Mutating an antibody Fv against a DUF2653 protein

The target was a DUF2653 family protein from Aneurinibacillus: MKLYFSEQDIIDSCCVFAARQHGCHPEDMEVDLQFHPDQGVHANVRSRLEHAWFHEQDLVDSIAFYLVEYHCFISEHLKVDLTFSEPNGIGAEIIVA

The starting binder was an antibody Fv: VH: EVQLVQSGAEVKKPGASVKVSCKASGYTFTDYYIYWVRQAPGQGLEWIGEIDPKNGNTNFNEKFKSRATLTVDTSTSTAYLELSSLRSEDTAVYYCARLDSDGYWGQGTLVTVSS VL: DIQMTQSPSSLSASVGDRVTITCKASQNIYNLLAWFQQKPGKAPKGLIYSASNLLSGVPSRFSGSGSGTDFTLTISSLQPEDFATYYCQQTYGDTGTFGQGTKVEIK

Folding the sequences together gives this model.
């Protein structure tokens, strides 16, 4: 089975994961996704009190965490691949075994 | 300056209840979860539960779920742990804590349960 | 529950030694692991959150690494004030279980 995450789905996943890391609320987080040809997909994750950079593995972990916590997936069954295309921008493909 | 200040030591008999307070200051109380941890004499840290002050939602260590109650009073920025049906093995220092990039803990509250 | 297993349970070291403490989770916890230091009669003190991020005011000789199930706390050059008990804690699950602790003693 394959799932597709939009840019907003990835942003929401990062908000949830970052909130768990800091013991605060997802709605207080702002996420700015970026694509760099040399670096891949990254995110600046911030609130009024906290900020961090998410690299590709942090984004993959955020998506997996989101699916496990909110949609009853099993993390060992997920393979997450970040994507970039000119028409669609940043996204993700998730293979569910 | 973030501070978590706990109520004073308590001596209880088996079967009684205890209520420990944790007054937060130096930040917006509803922004962060409050965690409760205990440490019996000579033992390690044991997680009791957590509460979200924004909505009152809780999660508990299953060991304590039937006897522990976590509450907050947002008007006083104070969290409470109440533990009922006390036993001698509940003798411990009880801590409140806030997880974040600065890792704040209360000073601890000794609860002694003796017959 | 997610079980956290620390190794070793105790160690003896000299000032200036490199000290390594490990923590293993019974399941994937991503990077949702914290390290704490505790001295006798004191509340625990945060050292590291999210496996590798130093808390404010923590000396740079402390570092953390790992993800998934295997995590490491390293003290690059042990100082007299570093003799304490160290705990890991997972914050992923509904429970925030701690490791059993690692006591670092003077050799």
């Amino acid at each position: 089975m394959k799932l597709y995450f939009s840019e907003q789905d990835i942003i929401d996943s990062c908000c949830v994961f970052a909130a768990r890391q800091h013991g605060c609320h997802p709605e207080d987080m702002e996420v700015d996704l970026q694509f760099h040809p040399d670096q891949g997909v990254h995110a600046n994750v911030r609130s009024r009190l906290e900020h961090a950079w998410f690299h590709e593995q942090d984004l993959v972990d955020s998506i997996a965490f989101y699916l496990v916590e909110y949609h009853c997936f099993i993390s060992e069954h997920l393979k997450v691949d970040l994507t970039f295309s000119e028409p669609n921008g940043i996204g993700a493909e998730i293979i569910v075994a | 300056e973030v501070q978590l200040v706990q109520s004073g030591a308590e001596v209880k008999k088996p079967g009684a209840s205890v209520k420990v307070s944790c007054k937060a200051s130096g930040y917006t109380f509803t922004d962060y979860y409050i965690y409760w941890v205990r440490q019996a004499p000579g033992q390690g840290l044991e997680w009791i539960g957590e509460i979200d002050p924004k909505n009152g939602n809780t999660n508990f260590n299953e060991k304590f779920k039937s006897r522990a109650t976590l509450t907050v009073d947002t008007s006083t920025s104070t969290a409470y742990l109440e533990l009922s049906s006390l036993r001698s093995e509940d003798t411990a220092v009880y801590y409140c804590a806030r997880l974040d990039s600065d890792g704040y803990w209360g000073q601890g509250t000794l609860v002694t349960v003796s017959s | 529950d997610i079980q956290m297993t620390q190794s070793p349970s105790s160690l003896s070291a000299s000032v200036g030694d490199r000290v390594t403490i490990t923590c293993k989770a019974s399941q994937n916890i991503y990077n949702l692991l914290a390290w704490f230091q505790q001295k006798p009669g004191k509340a625990p003190k945060g050292l590291i959150y999210s496996a590798s991020n130093l808390l404010s005011g923590v000396p740079s000789r402390f570092s953390g690494s790992g993800s998934g199930t295997d995590f490491t706390l390293t003290i690059s050059s042990l100082q007299p004030e570093d003799f304490a008990t160290y705990y890991c804690q997972q914050t992923y699950g509904d429970t925030g279980t701690f490791g059993q602790g690692t006591k670092v003693e003077i050799k």

Residues are numbered sequentially along each chain, not by an antibody scheme. All structures and mutation effects here came from computational predictions, not measurements.

The site was largely helical. VH faced the target's Gly23–His25 loop and nearby Glu27, Arg48 and Leu49. VL laid Tyr30 and Leu32 against a patch formed by target Phe17 and Phe65, with Glu69 at its edge. Target Arg20 met both chains, forming a salt bridge with VH Glu50 and hydrogen bonds with the CDR-L3 backbone.

The first design combined VH Tyr35His/Asp100Gln with VL Tyr49Asp/Thr95Ser, and it ranked higher than the start. In CDR-H3, Asp100 had only grazed target His22, whereas glutamine lay against Gln21, His22 and Gly23. Neighboring VH Ser101 gained a hydrogen bond to the His22 backbone. VL framework position 49 lost its packing on His22, and neither VH His35 nor VL Ser95 made a lasting contact. The longer, neutral glutamine was a plausible contributor, though this design could not separate the mutations. All four were carried forward as the running best.

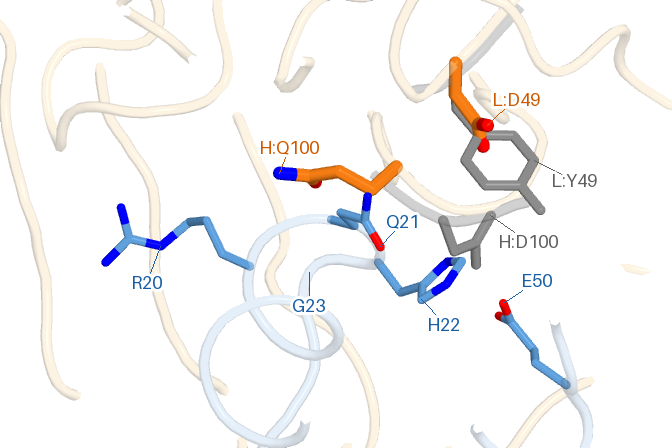
VH Asp100Gln and VL Tyr49Asp near target Arg20 to Gly23, with old side chains in gray, new ones in orange and target residues in blue. These views use one predicted model apiece and draw its polar contacts as dashes; the text follows the consensus of the predictions, so the two can differ.

With VL Thr91Phe, the modelled interface improved. Threonine at this CDR-L3 position had scarcely reached target Arg20 in the running best, while phenylalanine hydrogen-bonded to it through its backbone. VH Gln100 also gained a bond to the Arg20 backbone, although some nearby contacts were lost. The ring may have helped by seating the loops differently around the arginine. Phe91 was kept.

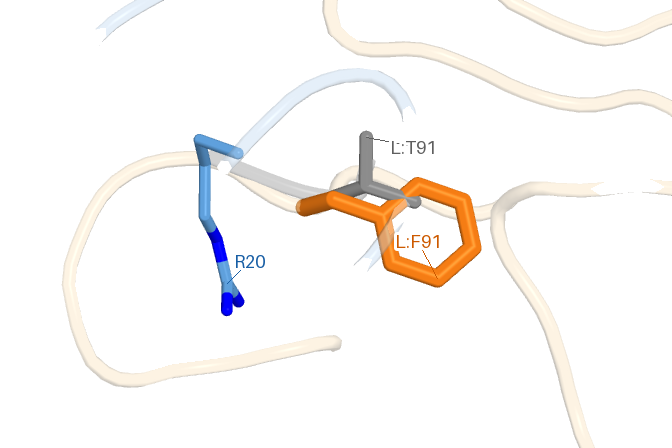
VL Thr91Phe beside target Arg20.

Reverting VH position 100 with Gln100Asp made predicted binding far weaker. Glutamine had bonded to the backbone of target Arg20 and rested against His22 and Gly23; with aspartate, the Fv could not be placed reliably. Aspartate is shorter and has no amide to donate a hydrogen bond, which probably made it a poor partner for this stretch of backbone.

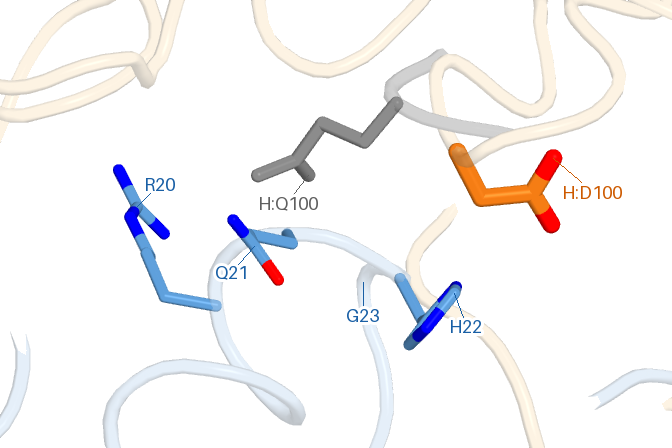
VH Gln100Asp with target Arg20, Gln21, His22 and Gly23.

VH Asp31His together with VL Ser95Thr ranked lower than the running best. In CDR-H1, Asp31 had formed a salt bridge with target Arg48 and touched Leu49, at the price of sitting near Asp28. Histidine still packed against Arg48 and hydrogen-bonded to it, but lacked the complementary charge. VL position 95 lost a faint contact with target Arg20. The missing salt bridge may have mattered, but either mutation could have been responsible, and both were dropped.

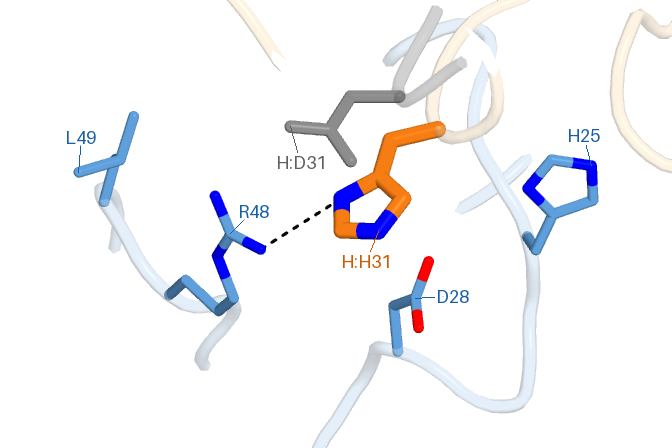
VH Asp31His among target His25, Asp28, Arg48 and Leu49.

The pairing of VH Asp52Glu and VL Ser95Ala ranked far worse. Asp52, in CDR-H2, had packed against target His25 and hydrogen-bonded to it, while VL Ser95 had only brushed Arg20. An extra methylene could have pushed the carboxylate past its partner, but the model gave no dependable complex in which to check this or to clear the alanine of blame.

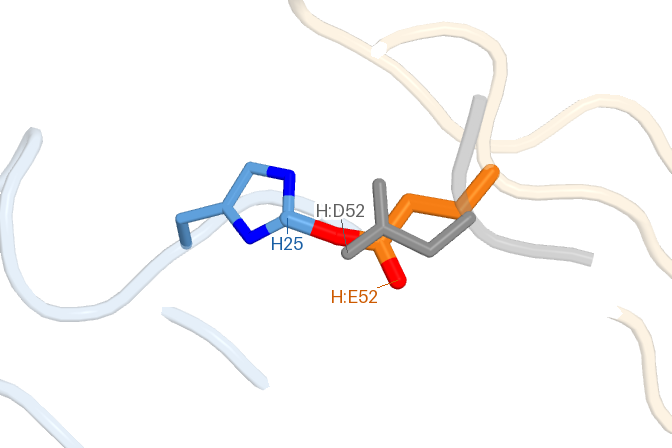
VH Asp52Glu next to target His25.

Next came VH Glu50Asp/Ser101Gly with VL Tyr30Trp/Ser50Trp, and the modelled interface deteriorated sharply. VH Glu50 had paired with target Arg20, and VH Ser101 had bonded to the target's own Glu50. VL Tyr30 had covered target Phe17, Asp61, Ala64 and Phe65, with VL Ser50 just reaching Gln21. No convincing binding arrangement emerged afterward. A shortened acid, a more flexible CDR-H3 and two bulky indoles were all possible causes.

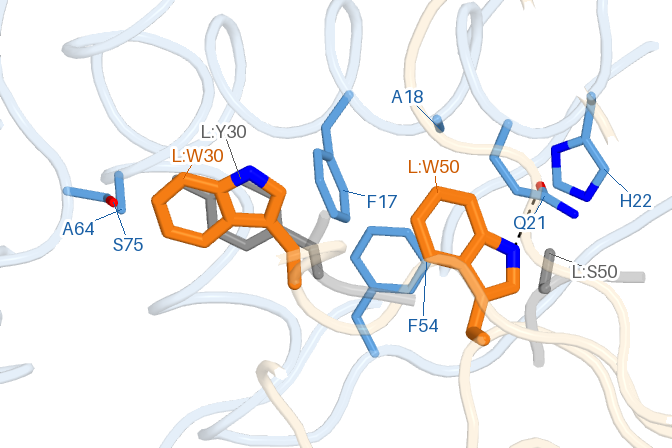
VL Tyr30Trp/Ser50Trp with target residues including Phe17, Gln21, His22 and Ala64.

VL Tyr92Arg was expected to enhance affinity and joined the running best. The CDR-L3 tyrosine had lain against target Phe65 and Glu69, hydrogen-bonding to the latter. Arginine exchanged those contacts for a salt bridge with Glu69. This suggested that the aromatic packing here was dispensable and that a charged, water-friendly side chain suited the edge of the site.

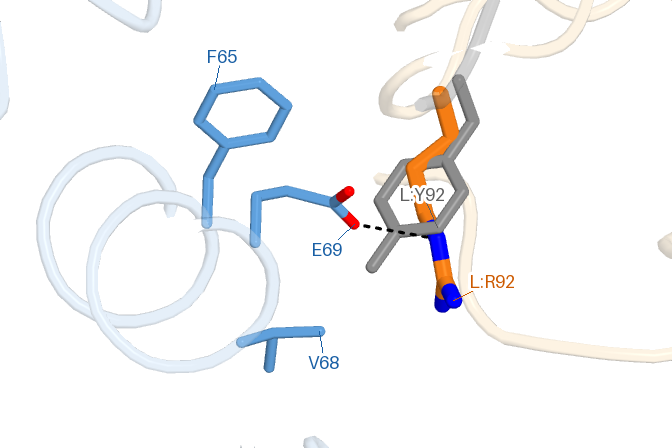
VL Tyr92Arg near target Phe65, Val68 and Glu69.

VH Gln100Asp was then tried on this new background, where it ranked far lower. Aspartate kept only a glancing contact with target His22. The bond to the Arg20 backbone and the packing on Gly23 disappeared, as did the packing of VH Ser101 on His22. The result reinforced the idea that glutamine's reach and amide held CDR-H3 against the target.

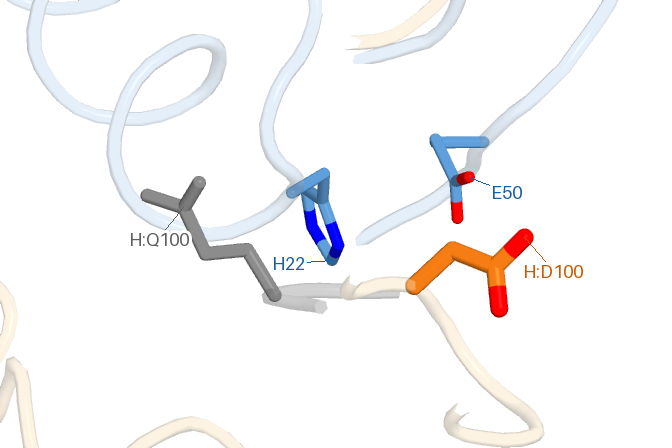
VH Gln100Asp near target His22 and Glu50, with the old binder overlaid on the new pose.

Predicted binding was much weaker with VH Glu50Phe and VL Ser50Ala. The CDR-H2 glutamate's salt bridge to target Arg20 vanished, and phenylalanine found no stable contact in its place. VH Tyr33 also lost its packing on Gly23. In CDR-L2, alanine grazed target Gln21 just as serine had, so the lost charge pair seemed the likelier cause, although it was not tested alone.

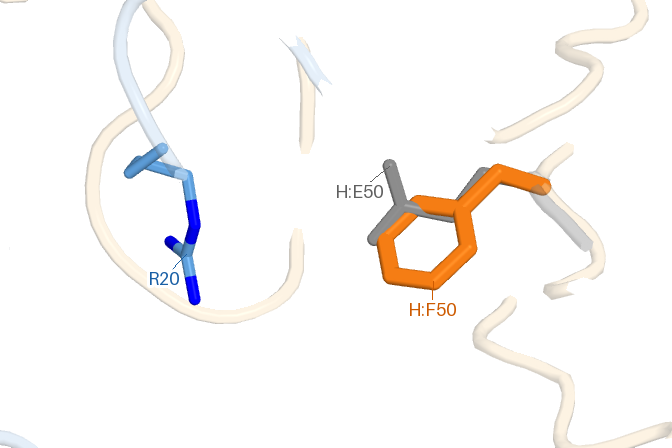
VH Glu50Phe beside target Arg20.

A design carrying VH Asp31Val and VL Arg92Phe ranked worse. Valine made a backbone hydrogen bond to target His25 but gave up the salt bridge with Arg48. Phenylalanine packed against target Phe65 instead of pairing with Glu69. Both mutations swapped a charged residue for a hydrophobic one, and their effects could not be separated. Neither was kept.

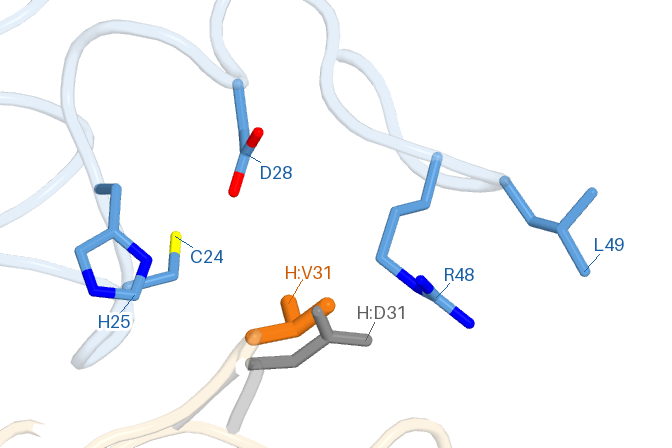
VH Asp31Val with target Cys24, His25, Asp28, Arg48 and Leu49.

VL Ser50Asn/Gly93Lys left the ranking about the same. Asparagine made fuller contact with target Gln21 than serine had, and VL Phe91 also settled against that residue. Lysine reached target Glu69, but the backbone bonds from VL positions 93 and 95 to Arg20 were lost. Gains and losses may have cancelled, and the running best stood.

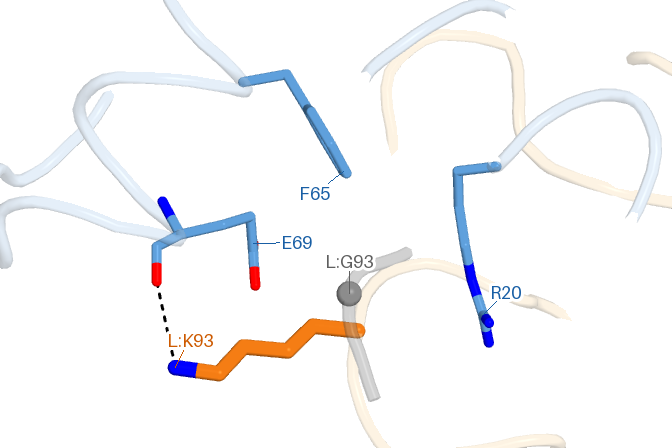
VL Gly93Lys with target Arg20, Phe65 and Glu69.

On its own, VL Gly93Lys also left predicted binding essentially unchanged and was not kept. It made the same trade, giving up backbone bonds to target Arg20 for packing on Glu69. Comparing the two designs suggested that the asparagine at VL position 50 had added little despite its closer contact.

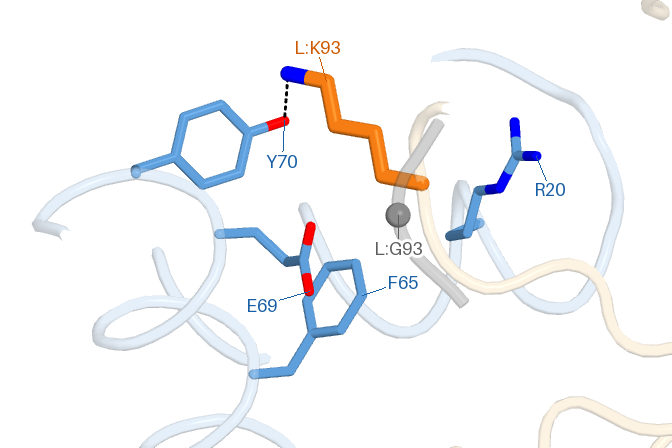
VL Gly93Lys near target Arg20, Phe65, Glu69 and Tyr70.

VL Leu32Arg was expected to reduce affinity greatly. The CDR-L1 leucine had nestled among target Phe17, Arg20, Gln21 and Phe65. With arginine, the Fv docked differently, and the new side chain met target Cys24, Ser47, Leu49 and Glu50, forming a salt bridge with the last. A long, positive side chain probably could not fit the original hydrophobic patch beside Arg20, and contacts elsewhere did not compensate.

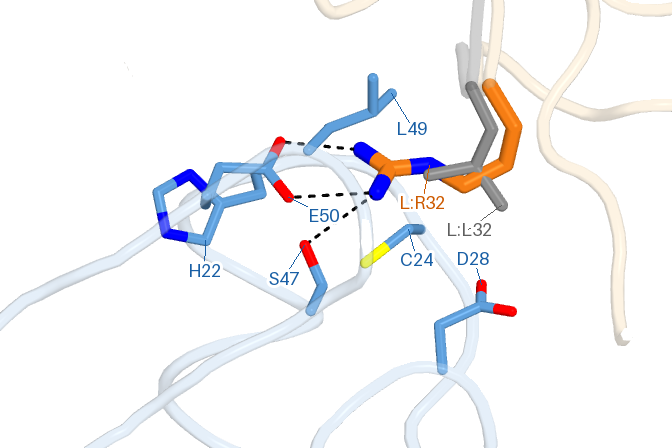
VL Leu32Arg near target Cys24, Ser47, Leu49 and Glu50, with the old binder overlaid on the new pose.

The modelled interface held level with VL Asn28His. Asparagine in CDR-L1 had hydrogen-bonded to target Ser75, which histidine only skimmed. That bond appeared to be worth little, as is common where water can replace a partner. The running best retained Asn28.

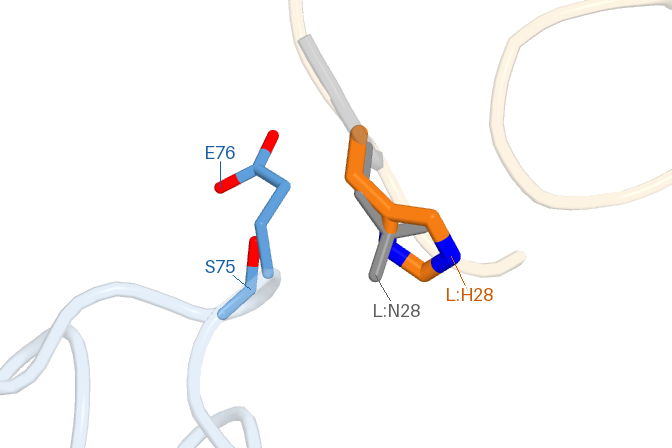
VL Asn28His beside target Ser75 and Glu76.

VH Thr30Ile plus VL Leu32Asp ranked far lower, and the position of the Fv became uncertain. VH Thr30 had made only marginal contact with target His25, whereas VL Leu32 had been closely packed against Phe17 and Phe65. Burying a carboxylate against aromatic rings is costly, so the aspartate was the stronger suspect, though isoleucine may have contributed.

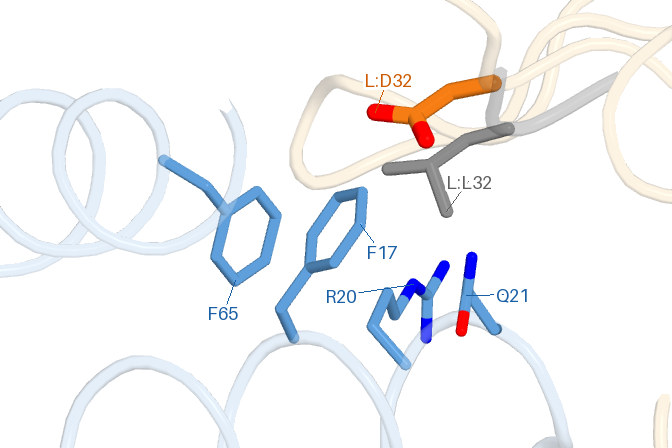
VL Leu32Asp overlaid on the earlier design's pose, with target Phe17, Arg20, Gln21 and Phe65.

With VL Asp49Tyr/Arg92Asp, predicted binding was stronger, and both mutations entered the running best. The restored framework tyrosine lightly touched target His22, where aspartate had made no regular contact. VH Ser101 gained hydrogen bonds to His22 and the Gln21 backbone. Meanwhile, VL position 92 went from a salt bridge with target Glu69 to a like charge beside it, which did not explain the gain. Better seating of CDR-H3 may have outweighed the repulsion, but neither mutation was isolated. The Glu69 salt bridge was evidently not required.

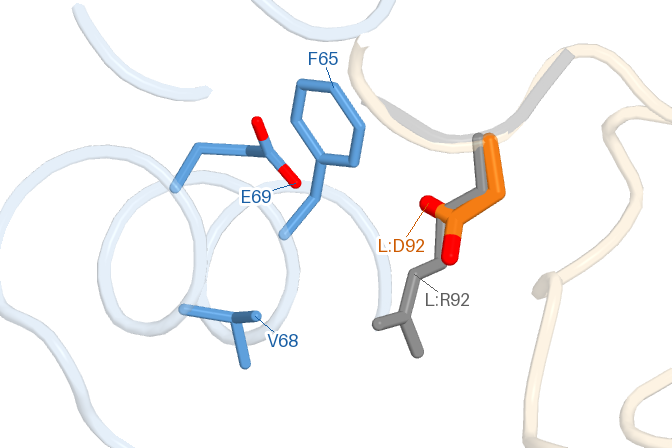
VL Arg92Asp near target Phe65, Val68 and Glu69.

VL Leu32Val made the modelled interface deteriorate severely. Valine lost leucine's packing against target Phe17, Arg20, Gln21 and Phe65, and merely brushed Gly23, Cys24 and Leu49. The effect spread to VH, where Tyr33 and Gln100 no longer packed on Gly23. Hydrophobicity alone was apparently insufficient: the position seemed to need leucine's length and shape as well.

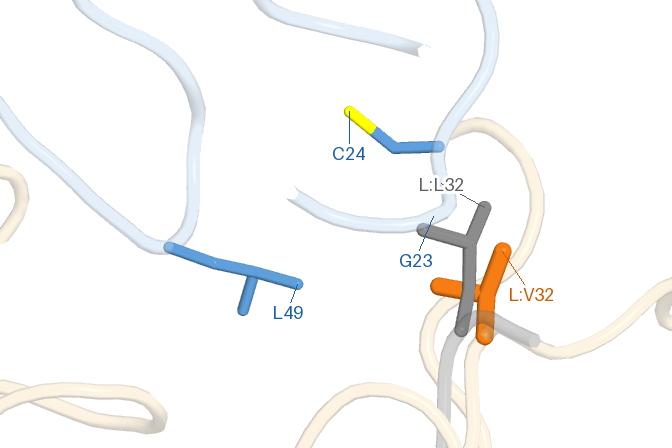
VL Leu32Val near target Gly23, Cys24 and Leu49, with the old binder overlaid on the new pose.

VH Asp52Thr with VL Tyr30Phe ranked worse and was set aside. Phenylalanine preserved tyrosine's packing on target Phe17, Asp61, Ala64 and Phe65. Threonine lost aspartate's hydrogen bond to target His25 and hardly touched it, although the VH Thr30 backbone picked up a bond there. The contacts pointed toward VH position 52, without excluding a role for the tyrosine hydroxyl.

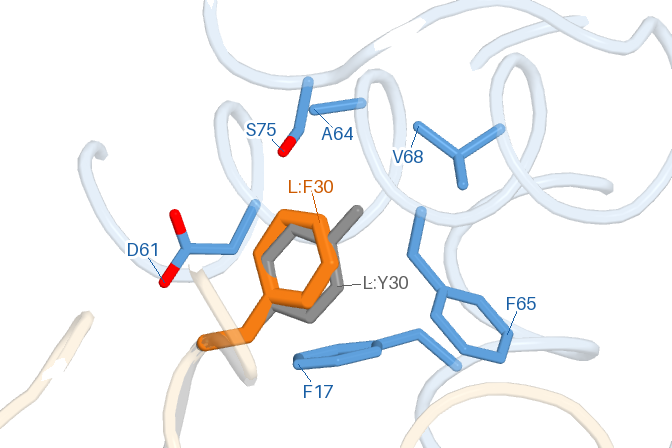
VL Tyr30Phe with target Phe17, Asp61, Ala64, Phe65, Val68 and Ser75.

The best design overall carried VH Tyr35His/Asp100Gln and VL Thr91Phe/Tyr92Asp/Thr95Ser, and it ranked far higher than the start: VH: EVQLVQSGAEVKKPGASVKVSCKASGYTFTDYYIHWVRQAPGQGLEWIGEIDPKNGNTNFNEKFKSRATLTVDTSTSTAYLELSSLRSEDTAVYYCARLQSDGYWGQGTLVTVSS VL: DIQMTQSPSSLSASVGDRVTITCKASQNIYNLLAWFQQKPGKAPKGLIYSASNLLSGVPSRFSGSGSGTDFTLTISSLQPEDFATYYCQQFDGDSGTFGQGTKVEIK

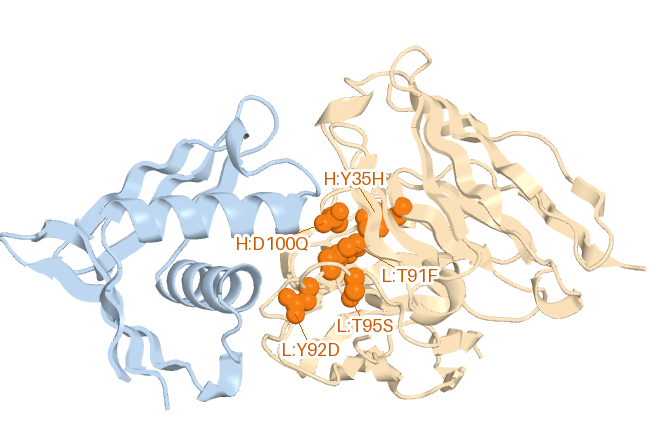
The whole final complex, with the target in pale blue, the binder in pale orange and side chains that differ from the start as orange spheres.

Taken together, the predictions favored a binder that covered the target's Phe17/Phe65 patch and hydrogen-bonded along the stretch from Arg20 to His25. The clearest preferences were leucine at VL 32, where charged or shorter replacements fared badly, and glutamine over aspartate at VH 100. Phenylalanine was preferred to threonine at VL 91, with the CDR-L3 backbone bonding to target Arg20.

Evidence from combined mutations was less direct, but it favored keeping VL Tyr30 on the aromatic patch and the VH acids with their target partners: Asp31 with Arg48, Glu50 with Arg20 and Asp52 with His25. There was more freedom at VL 28 and 93, and improved designs carried either charge at VL 92. The changes to avoid were putting charge into the hydrophobic patch, shortening VL Leu32 or VH Gln100, and removing or resizing the paired acids, even by a swap as modest as aspartate for glutamate.